The target was the UPF0301 protein JL107_10085 from Nakamurella flavida.

Target sequence: MIHPDLERPPAAGMLLIAAPALTDPHFRRTVIYLVAHGADGTVGVVVNRPSETGVDAVLPAWAPHTTRPHIVYAGGPVQTNSAMCLGVCRPEIDARSLDDTIAVTGSVVLIDLDAEPARLVGSLLGMRIYAGRAGWENGQLTEEIEQEAWYVVPGHPTDLLVPAADDLWFTALRRQRWPASLAAYEPFDLERN

Starting minibinder sequence: SFVKNVASLQKSEEEPIAFLQKLLANMEAMGNGNELLRKDKAEVRAFLESKGVKLPPPAAQQQ

The two are predicted to dock like this:
Amino acid sequence: MIHPDLERPPAAGMLLIAAPALTDPHFRRTVIYLVAHGADGTVGVVVNRPSETGVDAVLPAWAPHTTRPHIVYAGGPVQTNSAMCLGVCRPEIDARSLDDTIAVTGSVVLIDLDAEPARLVGSLLGMRIYAGRAGWENGQLTEEIEQEAWYVVPGHPTDLLVPAADDLWFTALRRQRWPASLAAYEPFDLERN
Amino acid sequence: SFVKNVASLQKSEEEPIAFLQKLLANMEAMGNGNELLRKDKAEVRAFLESKGVKLPPPAAQQQ
């Protein structure tokens, strides 16, 4: 039985957190930041799977401006040759006012990688680059949530910038209001750990 | 505190003890890499020991 605080309606800026029942290797133990959610479906990026690819190897102009460790993250199985860049705005910045971006929330933007990085970095707390994405057709995500594959919780903009991305699954659950936070301690299949 | 929150759901002292023993087993399987995990684990262990529960040593010689 899933606590109501872990079953919030999906929307841009929410997190999908892979529940223990989700064993698909593409998504097991993932945290997905939702970029868009609407009648045409849902798009998100996996934010807690670092890759071995340095940003400097593929987008050298952007590398010094990304948040440490300056690597590309594996954003999902769809369009793995394509990149998305998410930035977190400084508190005084209205995300909708930034050129060369699309506002995801009031404080998070999708950045056009054809832009000049120097024009944007002064407005940002940080940014990260994701190869590939996760996508759902209309109704598909709702069905997966009904099957208890995902917890759905509010995202914090700084979740996109955490240094130890592989802790995010635990920390995103543990910070929920008690008793929902107990989900951070639910066992996975121990044979796979 | 984490332990006080668990106790507030239970009306019986024995119910929190049994629940916390199961929760501790899950925590031990997760290791000791995260500071919040370590704090919660220590709080649960201290509570259980204060109630006379015999516990195995902490997951051996980790940090």

All structures and effects on binding described here were computed rather than measured.

Once M30A was introduced, the starting design became a much weaker binder in the prediction. M30, in the binder's second helix, had rested against F170 and Y185 of the target, and with alanine in its place the complex could not be modelled with confidence. Methionine is long, flexible and nonpolar, which lets it fit against aromatic rings, and a lone methyl group presumably could not fill the same space. The starting design remained the incumbent.

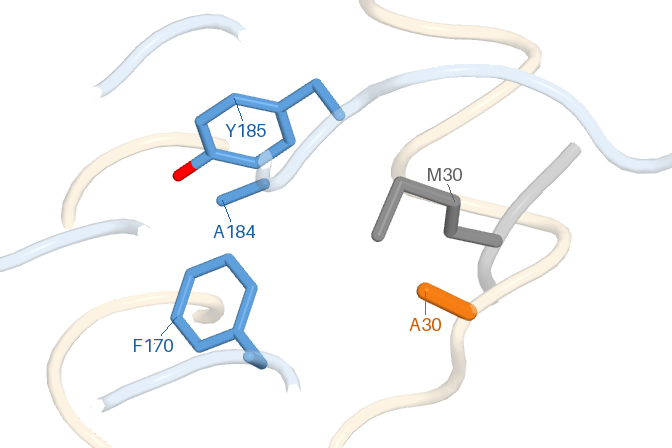
M30A beside target F170, A184 and Y185, with the old side chain in gray, the new one in orange and the target's residues in blue. These views use one predicted model apiece and draw its polar contacts as dashes; the discussion ignores those that don't recur across predictions.

When the binder carried N26R, N32S and N34V, its predicted affinity rose. In the second helix, N26 had hydrogen-bonded to the backbone of target Y185 and lain against target P187. R26 instead bonded to the backbone of target E186, although this placed its positive charge near that of target R29. In the following loop, neither asparagine nor serine at position 32 held a persistent contact, while V34 kept the contact with target F170 that N34 had made, now through a wholly nonpolar side chain. The binder's F19 and L23 also came to pack against target F188. This wider nonpolar contact may have helped, but the gain could not be assigned to any one change. The variant became the incumbent, carrying all three forward.

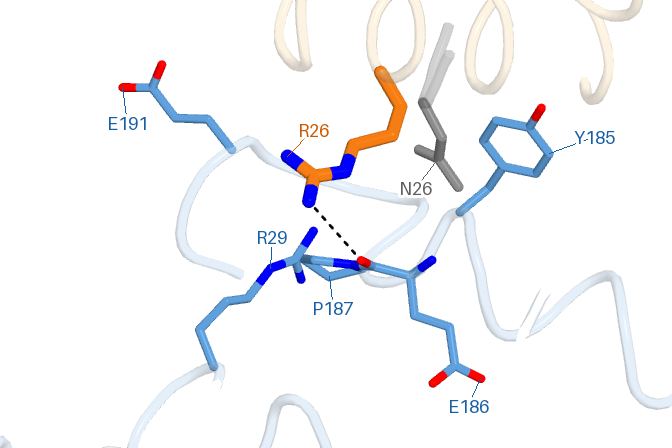
N26R with target R29, Y185, E186, P187 and E191.

L36E, made on this incumbent, counted as a heavy loss for predicted binding. L36, in the binder's third helix, had packed against target R174, and the variant gave no reliable model of the complex. Glutamate would seem a reasonable neighbor for arginine, so the known contacts did not explain the result. The change was not kept.

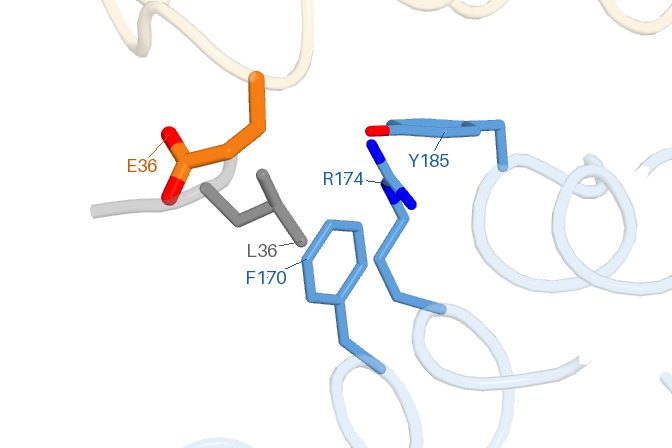
L36E with target F170, R174 and Y185.

With N5R, M30R and L36M together, the expected affinity decreased sharply. In the incumbent, N5 of the first helix lay against target W178, M30 against target F170 and Y185, and L36 against target R174. The variant's position on the target was uncertain, so no new contacts could be read. Arginine at position 30 would bring a charge into an aromatic site that methionine had filled, a plausible cost, but its effect was not separated from those of the other changes. None was retained.

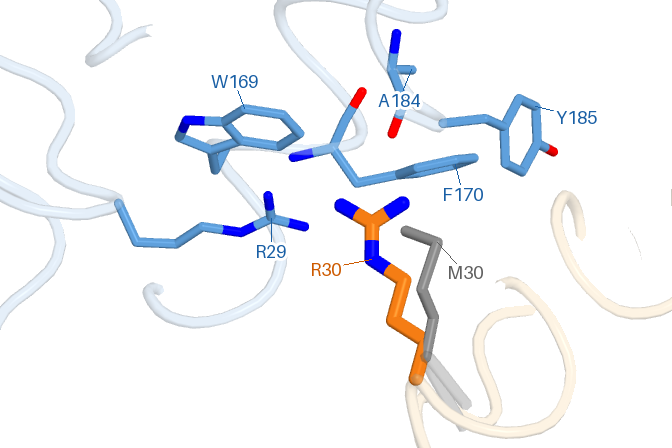
M30R, overlaid on the earlier design's pose, with target R29, W169, F170, A184 and Y185.

Once V6L, L9A and R26A were introduced, the binder was predicted to bind far more weakly. V6 and L9, both in the first helix, had packed against target W178, and R26 had supplied the hydrogen bond to the backbone of target E186. No trustworthy arrangement of the two proteins emerged. Enlarging one side chain and shortening another may have spoiled the fit around the tryptophan, while alanine at position 26 could offer no side-chain hydrogen bond, though it did remove the charge near target R29. The individual effects were unresolved, and the incumbent stood.

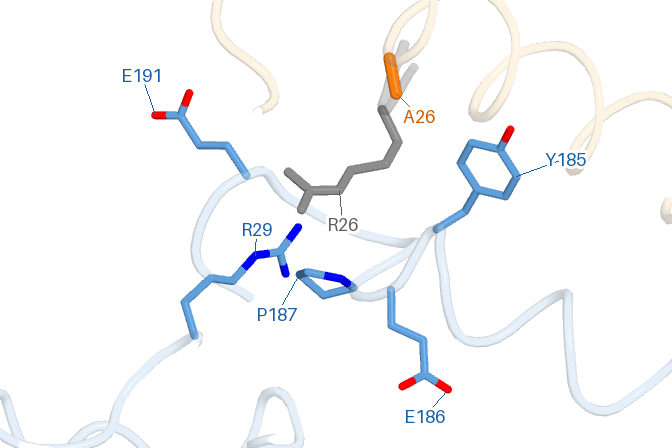
R26A, superimposed on the earlier design's pose, with target R29, Y185, E186, P187 and E191.

When the binder carried F19E alone, its computed affinity fell steeply. F19, in the second helix, had packed against target F188, and the glutamate variant could not be placed confidently on the target. Two phenyl rings can shield each other from water, whereas a carboxylate is costly to bury against a ring, so the loss probably reflected the value of this nonpolar pairing. F19 was retained.

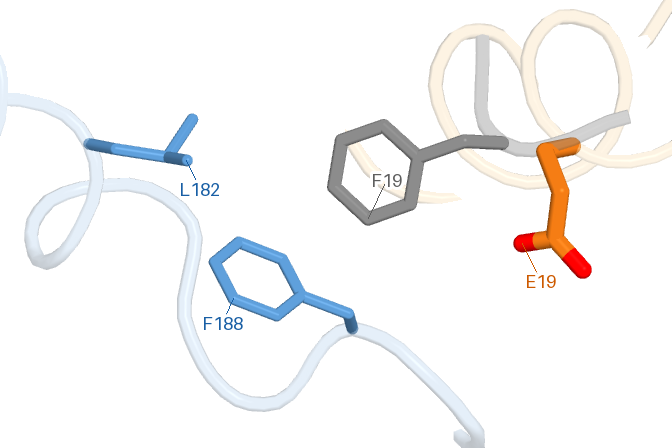
F19E, set onto the earlier design's pose, with target L182 and F188.

The combination of N5F, R26E and M30S ranked as a major setback for predicted binding. It altered the binder's contact with target W178 at position 5, its bond to the backbone of target E186 at position 26, and its packing on target F170 and Y185 at position 30. No dependable model of the complex resulted. Glutamate might have complemented target R29, but it cannot donate a hydrogen bond as arginine does, and serine, like alanine, was probably too short to replace M30. Any of the three changes could have contributed, and all were discarded.

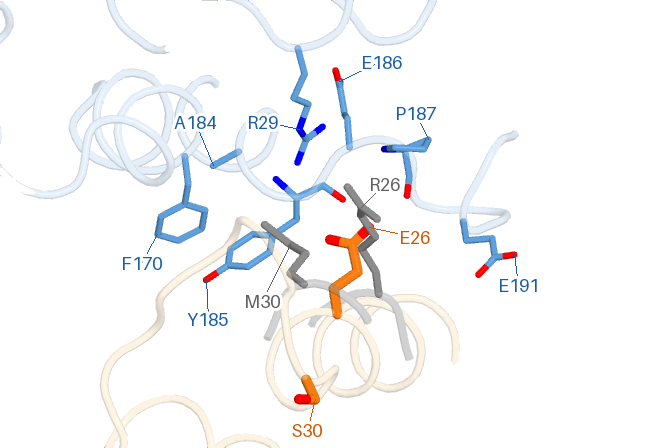
R26E and M30S, overlaid on the earlier design's pose, with target R29, F170, A184, Y185, E186, P187 and E191 among the residues drawn.

In the case of F2D, the modelled affinity decreased greatly. F2, near the start of the binder's first helix, had nestled among target R174, W178, L182 and Y185, and with aspartate there the binding mode was no longer well defined. A short, charged side chain was likely a poor substitute for a ring in this largely hydrophobic site, even with an arginine nearby. The incumbent was unchanged.

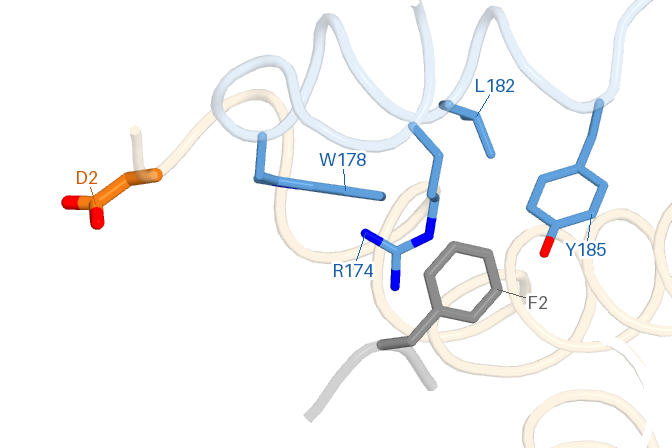
F2D, superimposed on the earlier design's pose, with target R174, W178, L182 and Y185.

Once Q10F, A25E and K39R were introduced, the design became a much tighter binder in the prediction. Position 10 lay in the loop after the binder's first helix, position 25 in the second helix and position 39 in the third. None touched the target consistently before or after the change, and the only difference noted elsewhere was that F2 lost its contact with target W178. The contacts therefore did not account for the gain. An effect on the binder's own fold was possible but was not demonstrated, and no single change could be credited. This variant became the incumbent, with all three changes kept.

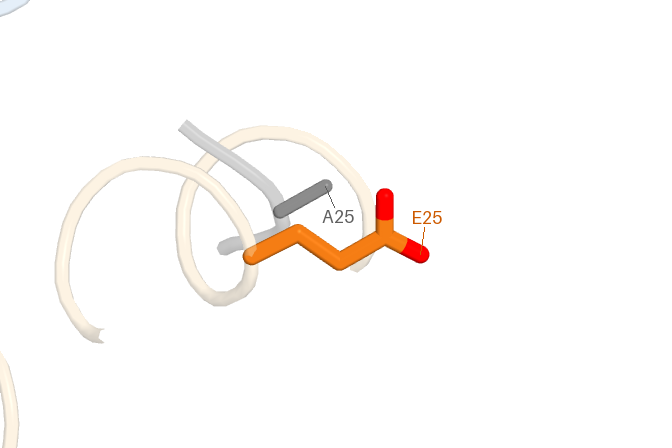
A25E, with no target residue near enough to be drawn.

When the new incumbent carried N5F alone, its predicted affinity fell markedly. N5 had packed against target W178, and the phenylalanine variant yielded no credible bound structure. An aromatic ring might have been expected to suit a tryptophan, but the result suggested that this position did not readily take a bulkier side chain. That reading also fitted the earlier variants containing N5R or N5F. Asparagine was retained.

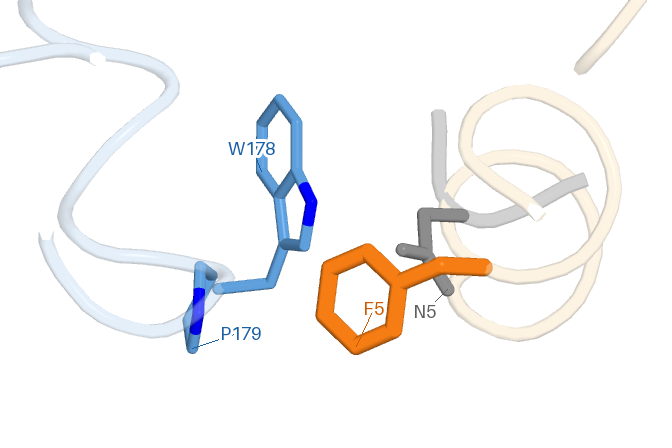
N5F with target W178 and P179.

F19W, L37I and D40N together amounted to a severe loss for predicted binding. In the incumbent, F19 packed against target F188 and L190. In the third helix, L37 lay against target F170 and Y185, while D40 formed a salt bridge with target R174 and both hydrogen-bonded to and packed against target Y185. The variant could not be positioned reliably. Although each change was chemically conservative, asparagine lacks the charge needed for the salt bridge, isoleucine branches closer to the backbone than leucine, and tryptophan needs more room than phenylalanine. Which of these mattered was not established, and none was adopted.

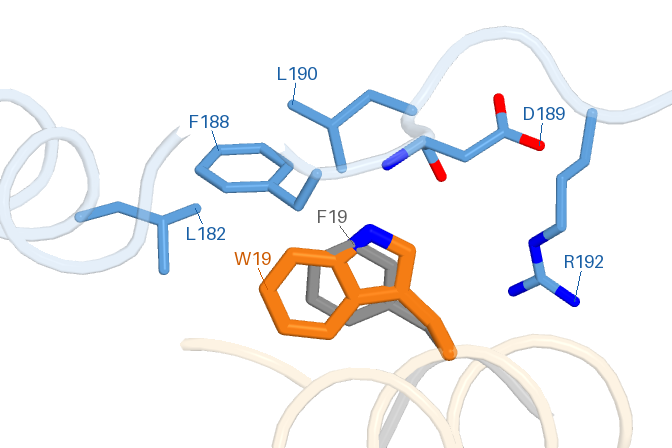
F19W, set onto the earlier design's pose, with target L182, F188, D189, L190 and R192.

With F19S, M30Y and L36N, the expected affinity again decreased by a wide margin. The original binder residues had packed against target F188 and L190, target F170 and Y185, and target R174, respectively, and the model of the variant was too uncertain to show what replaced these contacts. Serine would leave little nonpolar surface at position 19, and a rigid tyrosine might not follow the contour that methionine fitted at position 30. These remained inferences from a combined variant, which was set aside.

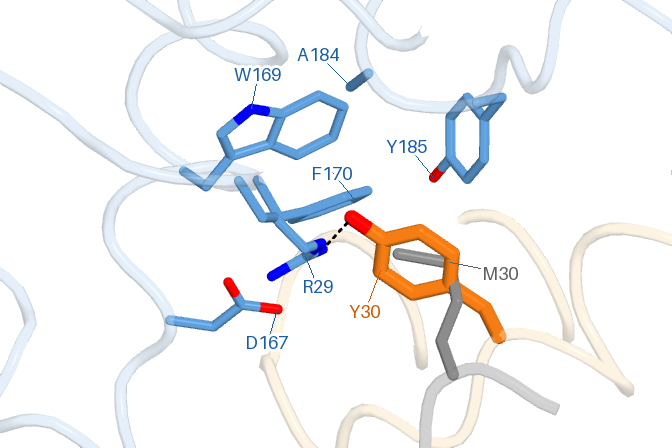
M30Y with target R29, D167, W169, F170, A184 and Y185.

Once V6E was introduced, the binder was computed to be far weaker. V6 had sat against target W178, and no convincing complex was obtained with glutamate in its place. As at positions 2 and 19, exchanging a hydrophobic side chain for an acidic one next to a target ring probably gave up favorable packing and made the surface harder to bury. Valine stayed.

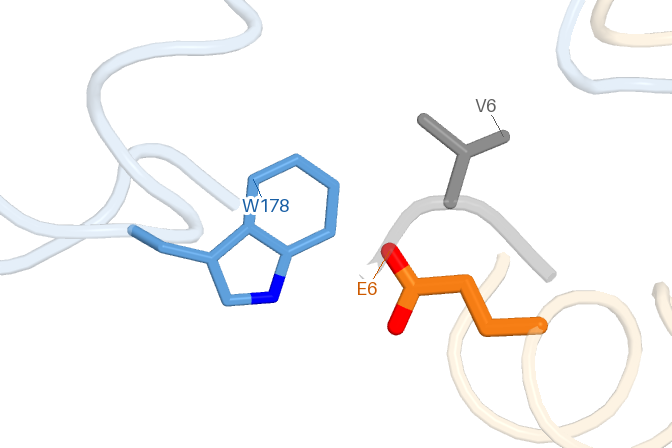
V6E, overlaid on the earlier design's pose, with target W178.

When the binder carried F10L, F19M and L37H, its predicted affinity dropped substantially. F10 had made no lasting contact with the target, whereas F19 had packed against target F188 and L190, and L37 against target F170 and Y185. The variant's placement was again unreliable. Methionine would keep position 19 nonpolar but remove its ring, and histidine would put a polar group against the aromatic residues that L37 had covered. An indirect effect of F10L could not be excluded, and the incumbent was kept.

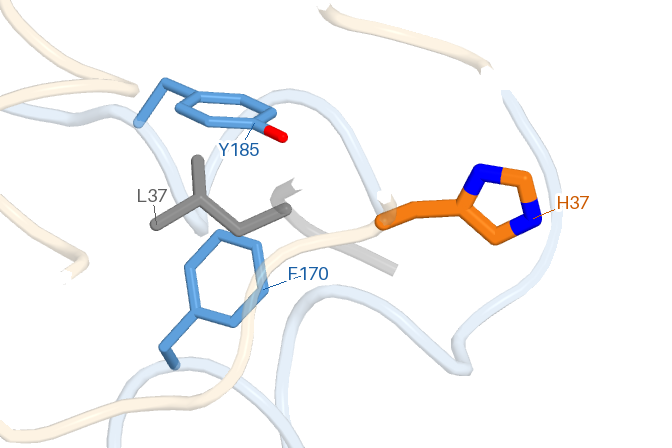
L37H, superimposed on the earlier design's pose, with target F170 and Y185.

L36E, now made on the incumbent containing Q10F, A25E and K39R, counted as a gain for predicted binding. E36 packed against target R174 as L36 had, while the binder's R26 lost a hydrogen bond that it had been making to the backbone of target Y185. Glutamate's methylene groups can lie along an arginine side chain, and the opposite charges may have helped, although no salt bridge was seen at this position. The same change had been strongly unfavorable before those three were present, so its effect appeared to depend on the rest of the binder, for reasons the contacts did not reveal. The variant became the incumbent.

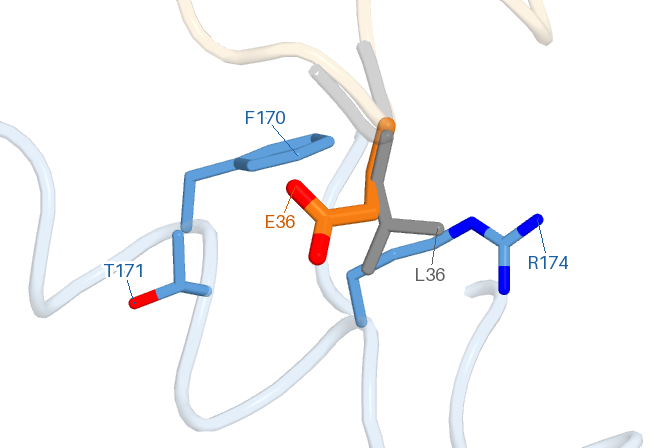
L36E with target F170, T171 and R174.

This design was the best overall and was predicted to bind far better than the starting one, with a confidently modelled interface. It differed from the start by Q10F, A25E, N26R, N32S, N34V, L36E and K39R.

Final sequence: SFVKNVASLFKSEEEPIAFLQKLLERMEAMGSGVEELRRDKAEVRAFLESKGVKLPPPAAQQQ

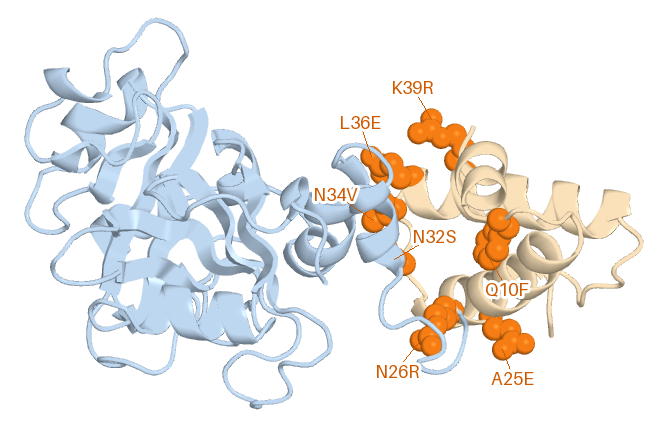
The whole final complex, with the target in pale blue, the binder in pale orange and the side chains that differ from the start as orange spheres.

Taken together, the predictions favored a binder that covered the target's aromatic residues with well-fitted, mostly nonpolar side chains. Target Y185 was central, contacted by binder F2, L23, M27, M30, L37 and D40, with M30, V34 and L37 also covering target F170. Target W178 was met by the binder's compact N5 and aliphatic V6 and L9, and target F188 by the ring of F19. Single changes supported keeping phenylalanine at binder positions 2 and 19, asparagine at 5, valine at 6 and methionine at 30, whereas the evidence for L9, L37 and D40 came only from contacts and combined changes.

Polar interactions completed the favored interface. Binder D40 paired with target R174 and hydrogen-bonded to target Y185, R26 bonded to the target's backbone (at P187 in the final model), and S32 bonded to target D167. The predictions disfavored acidic residues at binder positions 2, 6 and 19, truncation at 30 and a bulky ring at 5. They favored glutamate at 36, beside target R174, only in the design that also held F10, E25 and R39, a set associated with a large predicted gain despite making no persistent contact with the target.